Designing a minibinder against a Maritalea response regulator

The starting design is a 64-residue minibinder whose two helices lie against a response regulator from Maritalea, or possibly one domain of it.

Target: MINQRGGVLRTLKVVGIVAQNKALGSILAMMLKDTPDVRVRVFETHKALQVYLRIAPIHLLLCDYQLDDMSCPQLVSSVKSNPQMHTENMQIIALTRKVDRAMQRQVGLAGIDEVIVKPTSPAYIRERAIARLEQPAKYKRVPAQNSGLAARVDAYIETIAQNRDLPENVVPLFGQKQPEQHPELV

Starting binder: SEVDEFADQIQKEEQKKEKEILKEAKKGKAKNAKKVRKLIKKFEKEREKNAEPLLELIKEEEAQ

Backbone model:
């Protein structure tokens, strides 16, 4: 009888959208707008996305495979390799018109989580996006120093609570163990 | 650029606030847990607040 998801802390999830076609970006944003606890951020350029990632995390990126001056795999590799970027737990869905083996290899090497072939319905893209956001967290392979602040703090608090709950009968057997009884006077 | 300067300014202030929050969390008292969670909510709210003017500044730069 594992508890339901209702006992888990709810956090804001951010979906980033980088699409060359502004109409597609707007449609995707509209389709995701009604999702509880989801914020949508639309970026017209990969440059805009990268500046945002310096400041705040994105949990799911919907990205056209081909951007003006680079591919989605190139973009993903760049942001994930940058220690100043908040890419903790960022999943990526690439949107493409075609699939071939070279592309599949580049997708795999960059660590892109899913590819959706266009044309497809916006509803299908939404379904996949929500499924990705609900994916159970694999425990971390994520840099600890970024915007995981709440998780880092919860870990500290949980560690302290466990230490305080140690049996009280665990007592030092000796009284003269301490290194120093007479601190130097200032 | 003006965008980079604004982002740098935000990052510097956020890193400072993050360090202070972690310092409070490490004190380890039960009273601190409530205070620390309140500080985290404030920090996250400010981060979202800063994202909007940053995105506006980016749009201005892209229009040039």
């Amino acid at each position: 009888m594992i508890n339901q998801r209702g006992g888990v802390l709810r956090t804001l999830k951010v979906v980033g959208i980088v699409a060359q076609n502004k109409a597609l970006g707007s449609i995707l944003a509209m389709m995701l707008k009604d999702t509880p606890d989801v914020r949508v951020r639309v970026f017209e350029t990969h440059k805009a996305l990268q500046v945002y990632l310096r400041i705040a995390p994105i949990h799911l990126l919907l990205c056209d495979y081909q951007l003006d001056d680079m591919s989605c795999p190139q973009l993903v590799s760049s942001v994930k390799s940058n220690p100043q970027m908040h890419t903790e737990n960022m999943q990526i869905i690439a949107l493409t018109r075609k699939v071939d083996r070279a592309m599949q290899r580049q997708v795999g090497l960059a660590g892109i989580d899913e590819v959706i072939v266009k044309p497809t319905s916006p509803a299908y893209i939404r379904e996949r996006a929500i499924a990705r956001l609900e994916q159970p967290a694999k425990y971390k392979r994520v840099p600890a120093q970024n915007s995981g602040l709440a998780a880092r703090v919860d870990a500290y608090i949980e560690t302290i609570a466990q230490n305080r709950d140690l049996p009280e009968n665990v007592v030092p057997l000796f009284g003269q163990k301490q290194p120093e009884q007479h601190p130097e006077l200032v | 650029s003006e965008v980079d300067e604004f982002a740098d300014q935000i990052q510097k202030e956020e890193q400072k606030k993050e360090k202070e929050i972690l310092k409070e969390a490490k004190k380890g008292k039960a009273k601190n847990a409530k205070k620390v969670r309140k500080l985290i909510k404030k920090f996250e709210k400010e981060r979202e607040k800063n994202a909007e003017p940053l995105l506006e500044l980016i749009k201005e730069e892209e229009a040039q």

All structures here are computer models, and all binding outcomes are predictions drawn from them rather than measurements.

The binder spans two target helices. Its Val3, Ala7, Ile10 and Leu54 cover target Val51 and Ile55 on one, while its Ile21, Leu22, Ile40 and Phe43 gather around Leu149 and Val153 on the other. Salt bridges reach target Arg39, Arg41, Arg54, Arg152 and Asp154. This design is the current lead until a variant beats it. Mutations always refer to the binder.

Should the variant with Gln11Glu and Asn32Leu bind worse than the current lead? Yes, it is predicted to bind far worse. Gln11, on the first helix, hydrogen-bonds to target Arg54, including its backbone, and glutamate lacks the amide that donates such bonds. Asn32, on the second helix, has no stable target contact. The variant finds no reliable pose, so the cause is uncertain.

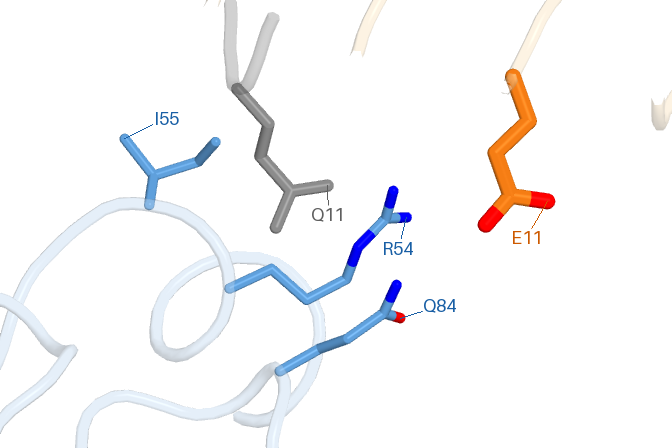
Gln11Glu overlaid on the earlier pose near target Arg54, Ile55 and Gln84, with the old side chain gray, the new one orange and target residues blue. Only one of the repeated predictions is pictured each time, with dashes for its possible hydrogen bonds; the text counts only contacts that most of the models share.

Is the binder worse after Glu18Asp, Leu54Ser and Ile58Gln? Yes, far worse in the prediction, with no dependable placement. Glu18, on the first helix, pairs with target Arg152, and aspartate has less reach. Leu54 covers target Val51 and Ile55 while Ile58 grazes Ala48 and Val51, so polar replacements may weaken a hydrophobic patch.

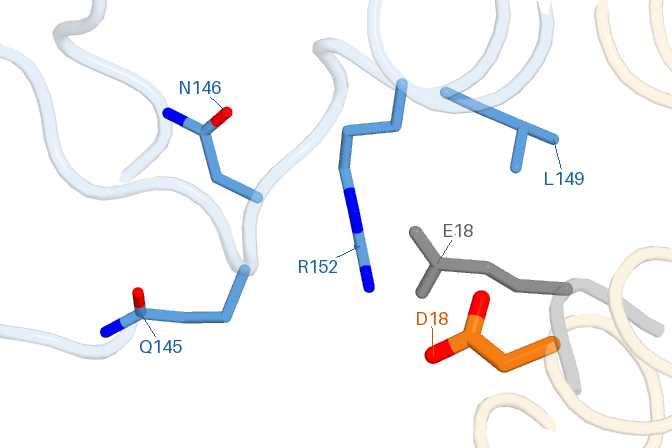
Glu18Asp overlaid on the earlier pose near target Leu149 and Arg152.

Do Ala7Met, Arg37Lys and Glu62Tyr favour binding or disfavour it? They are predicted to disfavour it strongly, leaving no convincing complex. Methionine may crowd target Ile55, where Ala7 rests, and lysine could alter the salt bridge to target Asp154. Removing Glu62's charge beside target Glu44 does not rescue the combination.

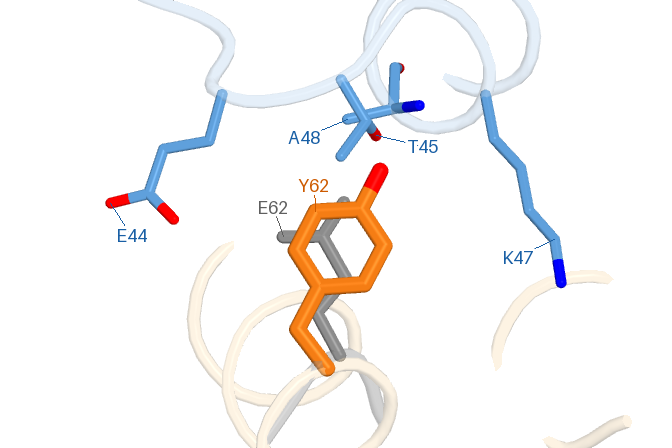
Glu62Tyr overlaid on the earlier pose near target Glu44, Thr45, Lys47 and Ala48.

Would Glu18Ala with Asn32Leu bind worse than the current lead? Yes, predicted binding is far worse, and the pose is unresolved. Alanine cannot form Glu18's bridge to target Arg152, but Asn32Leu again comes along, so neither can be blamed alone.

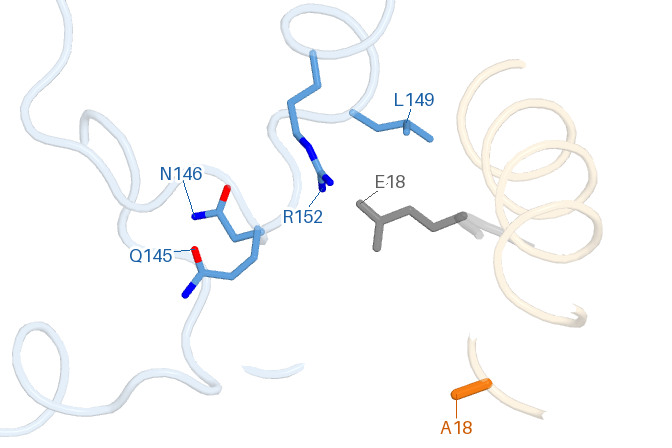
Glu18Ala overlaid on the earlier pose near target Leu149 and Arg152.

Is the binder worse after Glu18Ala and Arg37Leu? No, it is predicted to bind far better. Ala18 sits against target Leu149 and Ala150, and Leu37, on the second helix, trades the Asp154 bridge for contact with Leu9 in a target loop. The pose shifts: binder Ile21 moves from Leu149 to Val153, Glu14 and Lys19 gain contacts, and Ala25 and Lys26 lose theirs. Hydrophobic fit seems to outweigh two salt bridges. Glu18Ala appears in the previous variant too, so its partner evidently matters. This variant becomes the current lead.

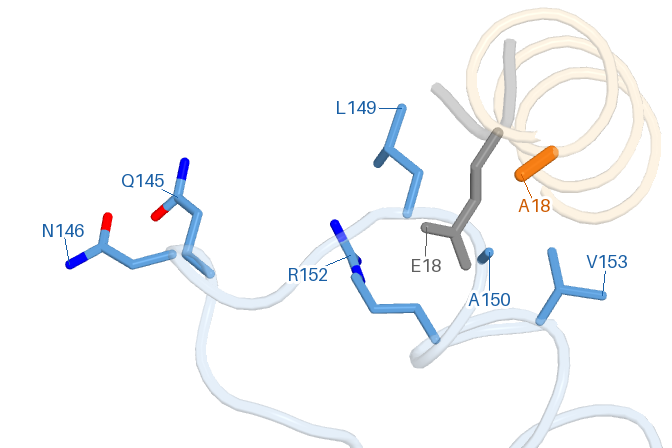
Glu18Ala near target Leu149, Ala150, Arg152 and Val153.

Do Lys26Ala, Asn32Leu and Glu52Asp help or hinder binding? They are predicted to hinder it greatly, and no trustworthy pose emerges. Only Glu52 has a steady contact, a bridge to target Arg41, and aspartate keeps its charge. Asn32Leu recurs in poor variants and is suspect, though the contacts do not explain why.

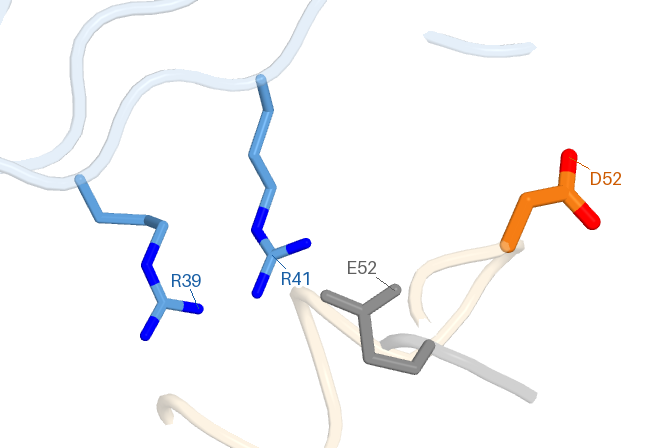
Glu52Asp overlaid on the earlier pose near target Arg39 and Arg41.

Should Leu22Gly with Leu37Tyr bind worse than the current lead? Yes, far worse by prediction, without a settled pose. Glycine removes the side chain touching target Leu149, Arg152 and Val153, and may loosen the first helix. Tyrosine may fit against target Leu9 less well than leucine.

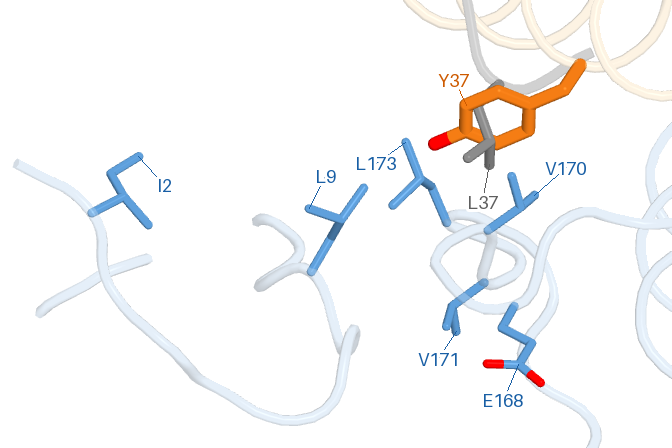
Leu37Tyr near target Ile2, Leu9, Glu168 and Val170.

Is the binder worse after Gln15Glu and Arg47Ile? Yes, it is expected to bind far worse and cannot be placed reliably. Gln15, on the first helix, hydrogen-bonds to the backbone of target Leu149. Arg47, on the second, bonds to the Ile55 backbone and His86 and pairs with Asp154. Isoleucine can make none of those polar links.

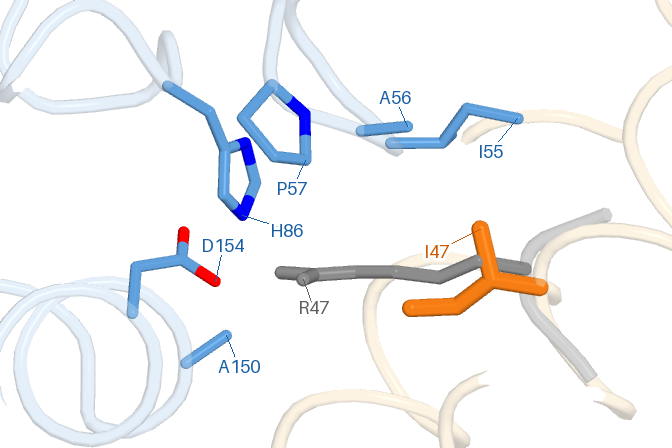
Arg47Ile overlaid on the earlier pose near target Ile55, His86 and Asp154.

Do Lys19Leu and Arg47Leu favour binding or disfavour it? The prediction is strongly unfavourable, with no credible pose. Leucine could plausibly replace Lys19's contact with target Leu149, but it cannot pair with Asp154 as Arg47 does. Both hydrophobic replacements at 47 suggest a need for arginine's reach and charge, though neither is tested alone.

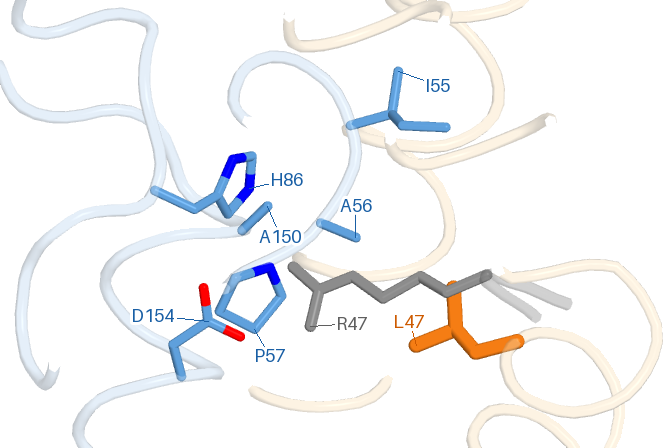
Arg47Leu overlaid on the earlier pose near target Ile55, His86 and Asp154.

Would Gln11Phe, Ala18Glu and Asn50Gly bind worse than the current lead? Yes, modelled binding is far worse, and the pose is uncertain. Phenylalanine cannot keep Gln11's hydrogen bonds to target Arg54, and glutamate returns bulk and charge beside Leu149 and Ala150. Asn50 only brushes target Ile55, but glycine may destabilise the second helix.

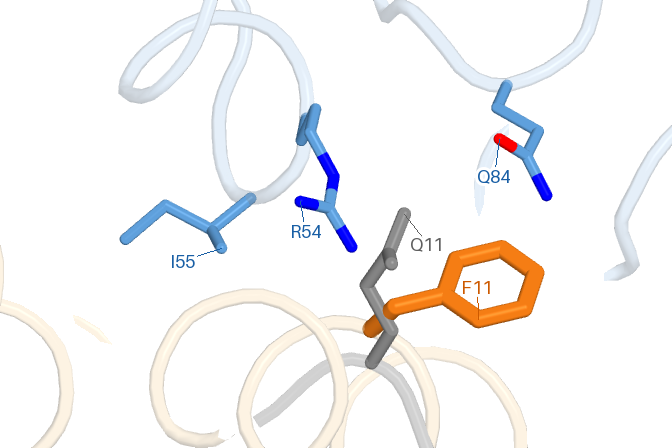
Gln11Phe overlaid on the earlier pose near target Arg54, Ile55 and Gln84.

Is the binder worse after Gln11Asp and Gly28Val? Yes, far worse according to the model, which gives no firm placement. Aspartate's charge might seem to suit target Arg54, but it lacks glutamine's length and donor group. Gly28 has no lasting target contact, though valine could strain the loop it occupies.

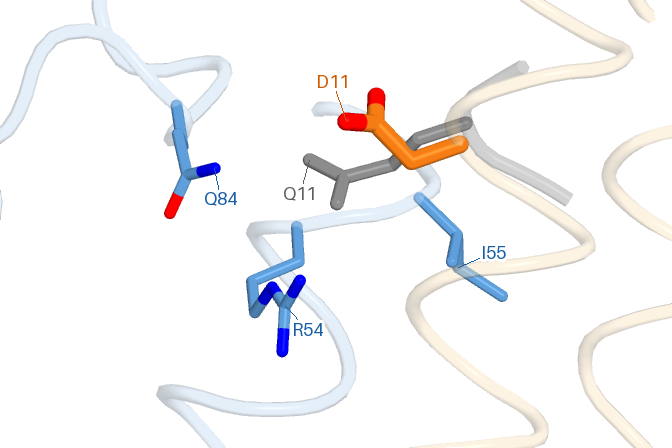
Gln11Asp near target Arg54, Ile55 and Gln84.

Do Ala30Gly, Phe43Tyr and Pro53Lys help or hinder binding? They are predicted to help. On the second helix, Tyr43 touches target Val153 and Ile157, where phenylalanine touched Ala150 and Val153. Gly30 only skims a target loop and Lys53 makes no stable contact, though removing proline may steady the helix. Binder Ala33, Val36 and Leu54 gain target Pro167, Tyr156 and Tyr52 respectively, while some contacts go, including Arg47's backbone bond. No single mutation can claim the gain, and all three enter the current lead.

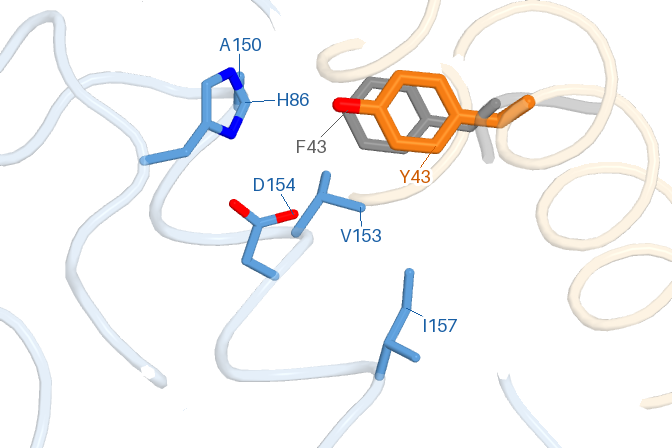
Phe43Tyr near target Ala150, Val153 and Ile157.

Should Val3Ser with Asn50Trp bind worse than the current lead? Yes, it is predicted to be worse. Near the start of the first helix, serine keeps little of valine's contact with target Val51. Tryptophan, despite its size, still only grazes Ile55. Binder Leu22 gains target Tyr156, apparently too little to compensate.

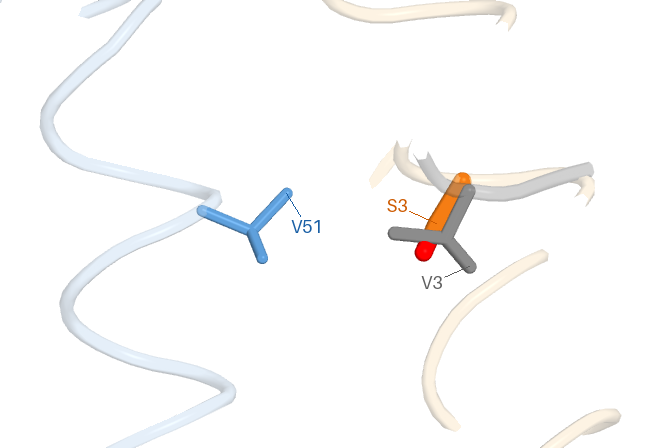
Val3Ser beside target Val51.

Is the binder worse after Glu44Leu and Glu52Asp? No, it is predicted to bind better. Leu44, on the second helix, keeps glutamate's contact with target Ile157 and adds Leu9, plausibly a better match for that nonpolar surface. Asp52 retains the lead's bridges to target Arg39 and Arg41, so it is tolerated here despite its earlier poor company. Binder Ala7, Gln15 and Leu22 gain contacts, while Asp4 loses target Arg54 and Tyr43 loses Val153. Both mutations join the current lead.

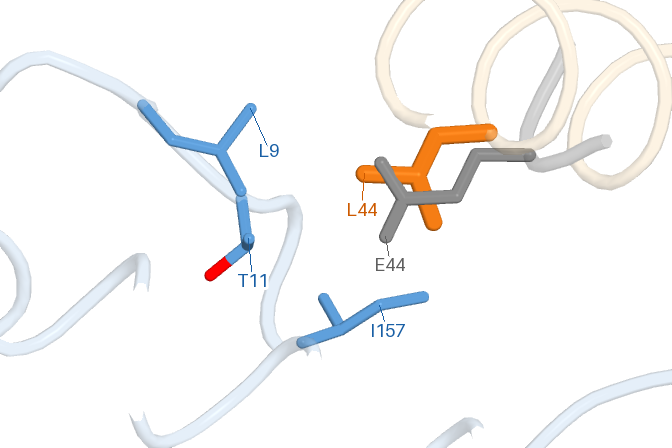
Glu44Leu near target Leu9, Thr11 and Ile157.

Do Leu37Tyr, Tyr43Glu and Leu44Met favour binding or disfavour it? They are predicted to disfavour it strongly. Tyr37 keeps target Leu9 and bonds to the Gly7 backbone, but gives up Val8 and Leu166. Glu43 loses Ile157, Met44 only brushes its neighbours, and the pose shifts, costing first-helix contacts. The hydrophobic cluster appears to come apart.

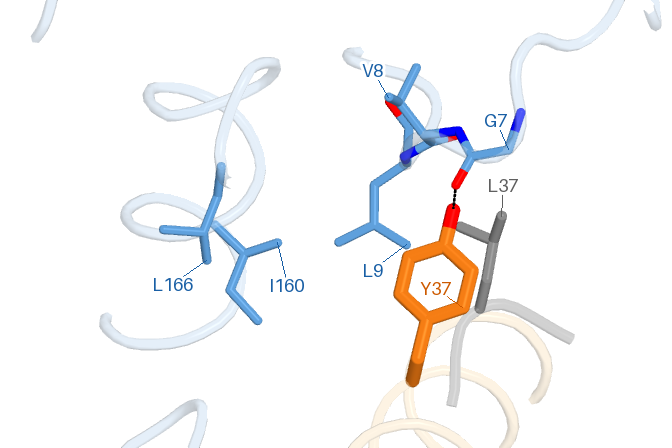
Leu37Tyr near target Gly7, Val8, Leu9 and Leu166.

Would Gln11Trp, Ala18Val and Leu22Asp bind worse than the current lead? Yes, predicted binding is far worse, with no well-defined complex. Tryptophan probably disrupts Gln11's bonds to target Arg54 and the Gln84 backbone. Valine may crowd Leu149 and Val153, and aspartate puts a charge where Leu22 covers Val153 and Tyr156.

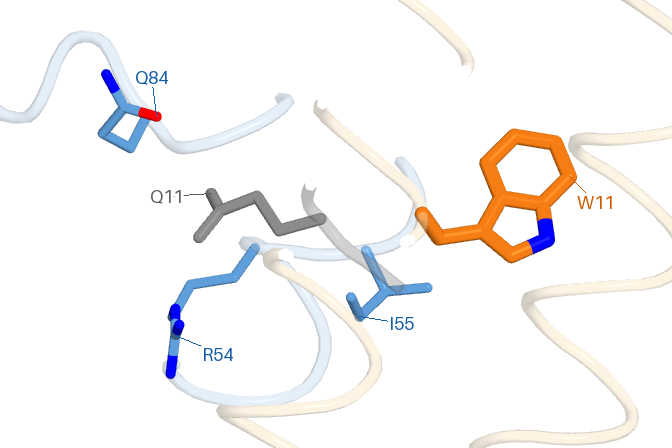
Gln11Trp overlaid on the earlier pose near target Arg54, Ile55 and Gln84.

The best design overall carries Glu18Ala, Ala30Gly, Arg37Leu, Phe43Tyr, Glu44Leu, Glu52Asp and Pro53Lys. It is predicted to bind far better than the start, with a confidently modelled interface.

Final binder: SEVDEFADQIQKEEQKKAKEILKEAKKGKGKNAKKVLKLIKKYLKEREKNADKLLELIKEEEAQ

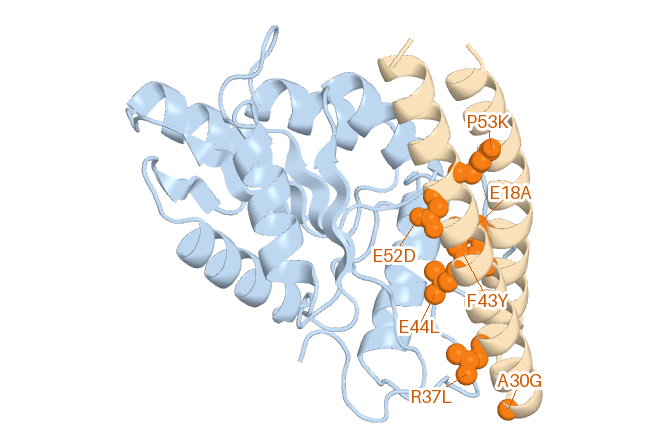
The final complex, with the target pale blue, the binder pale orange and side chains that differ from the start as orange spheres.

For this target, the predictions favour broad hydrophobic coverage. Binder Ala18, Ile21 and Leu22 cover target Leu149, Val153 and Tyr156. Leucines at binder 37 and 44, with Ile40 and an aromatic ring at 43, cover target Leu9 and Ile157. Binder Ala7, Ile10, Leu54 and Leu55 cover the patch around target Val51, Tyr52 and Ile55.

They also favour a few polar anchors: glutamine at binder 11 for target Arg54, arginine at 47 for Asp154, and acids at 48 and 52 for Arg39 and Arg41. They argue against replacing Gln11 or Arg47, putting tyrosine at 37 or leucine at 32, and making positions 3, 22, 43 or 54 small or charged. Because every variant combines mutations, these preferences remain inferences.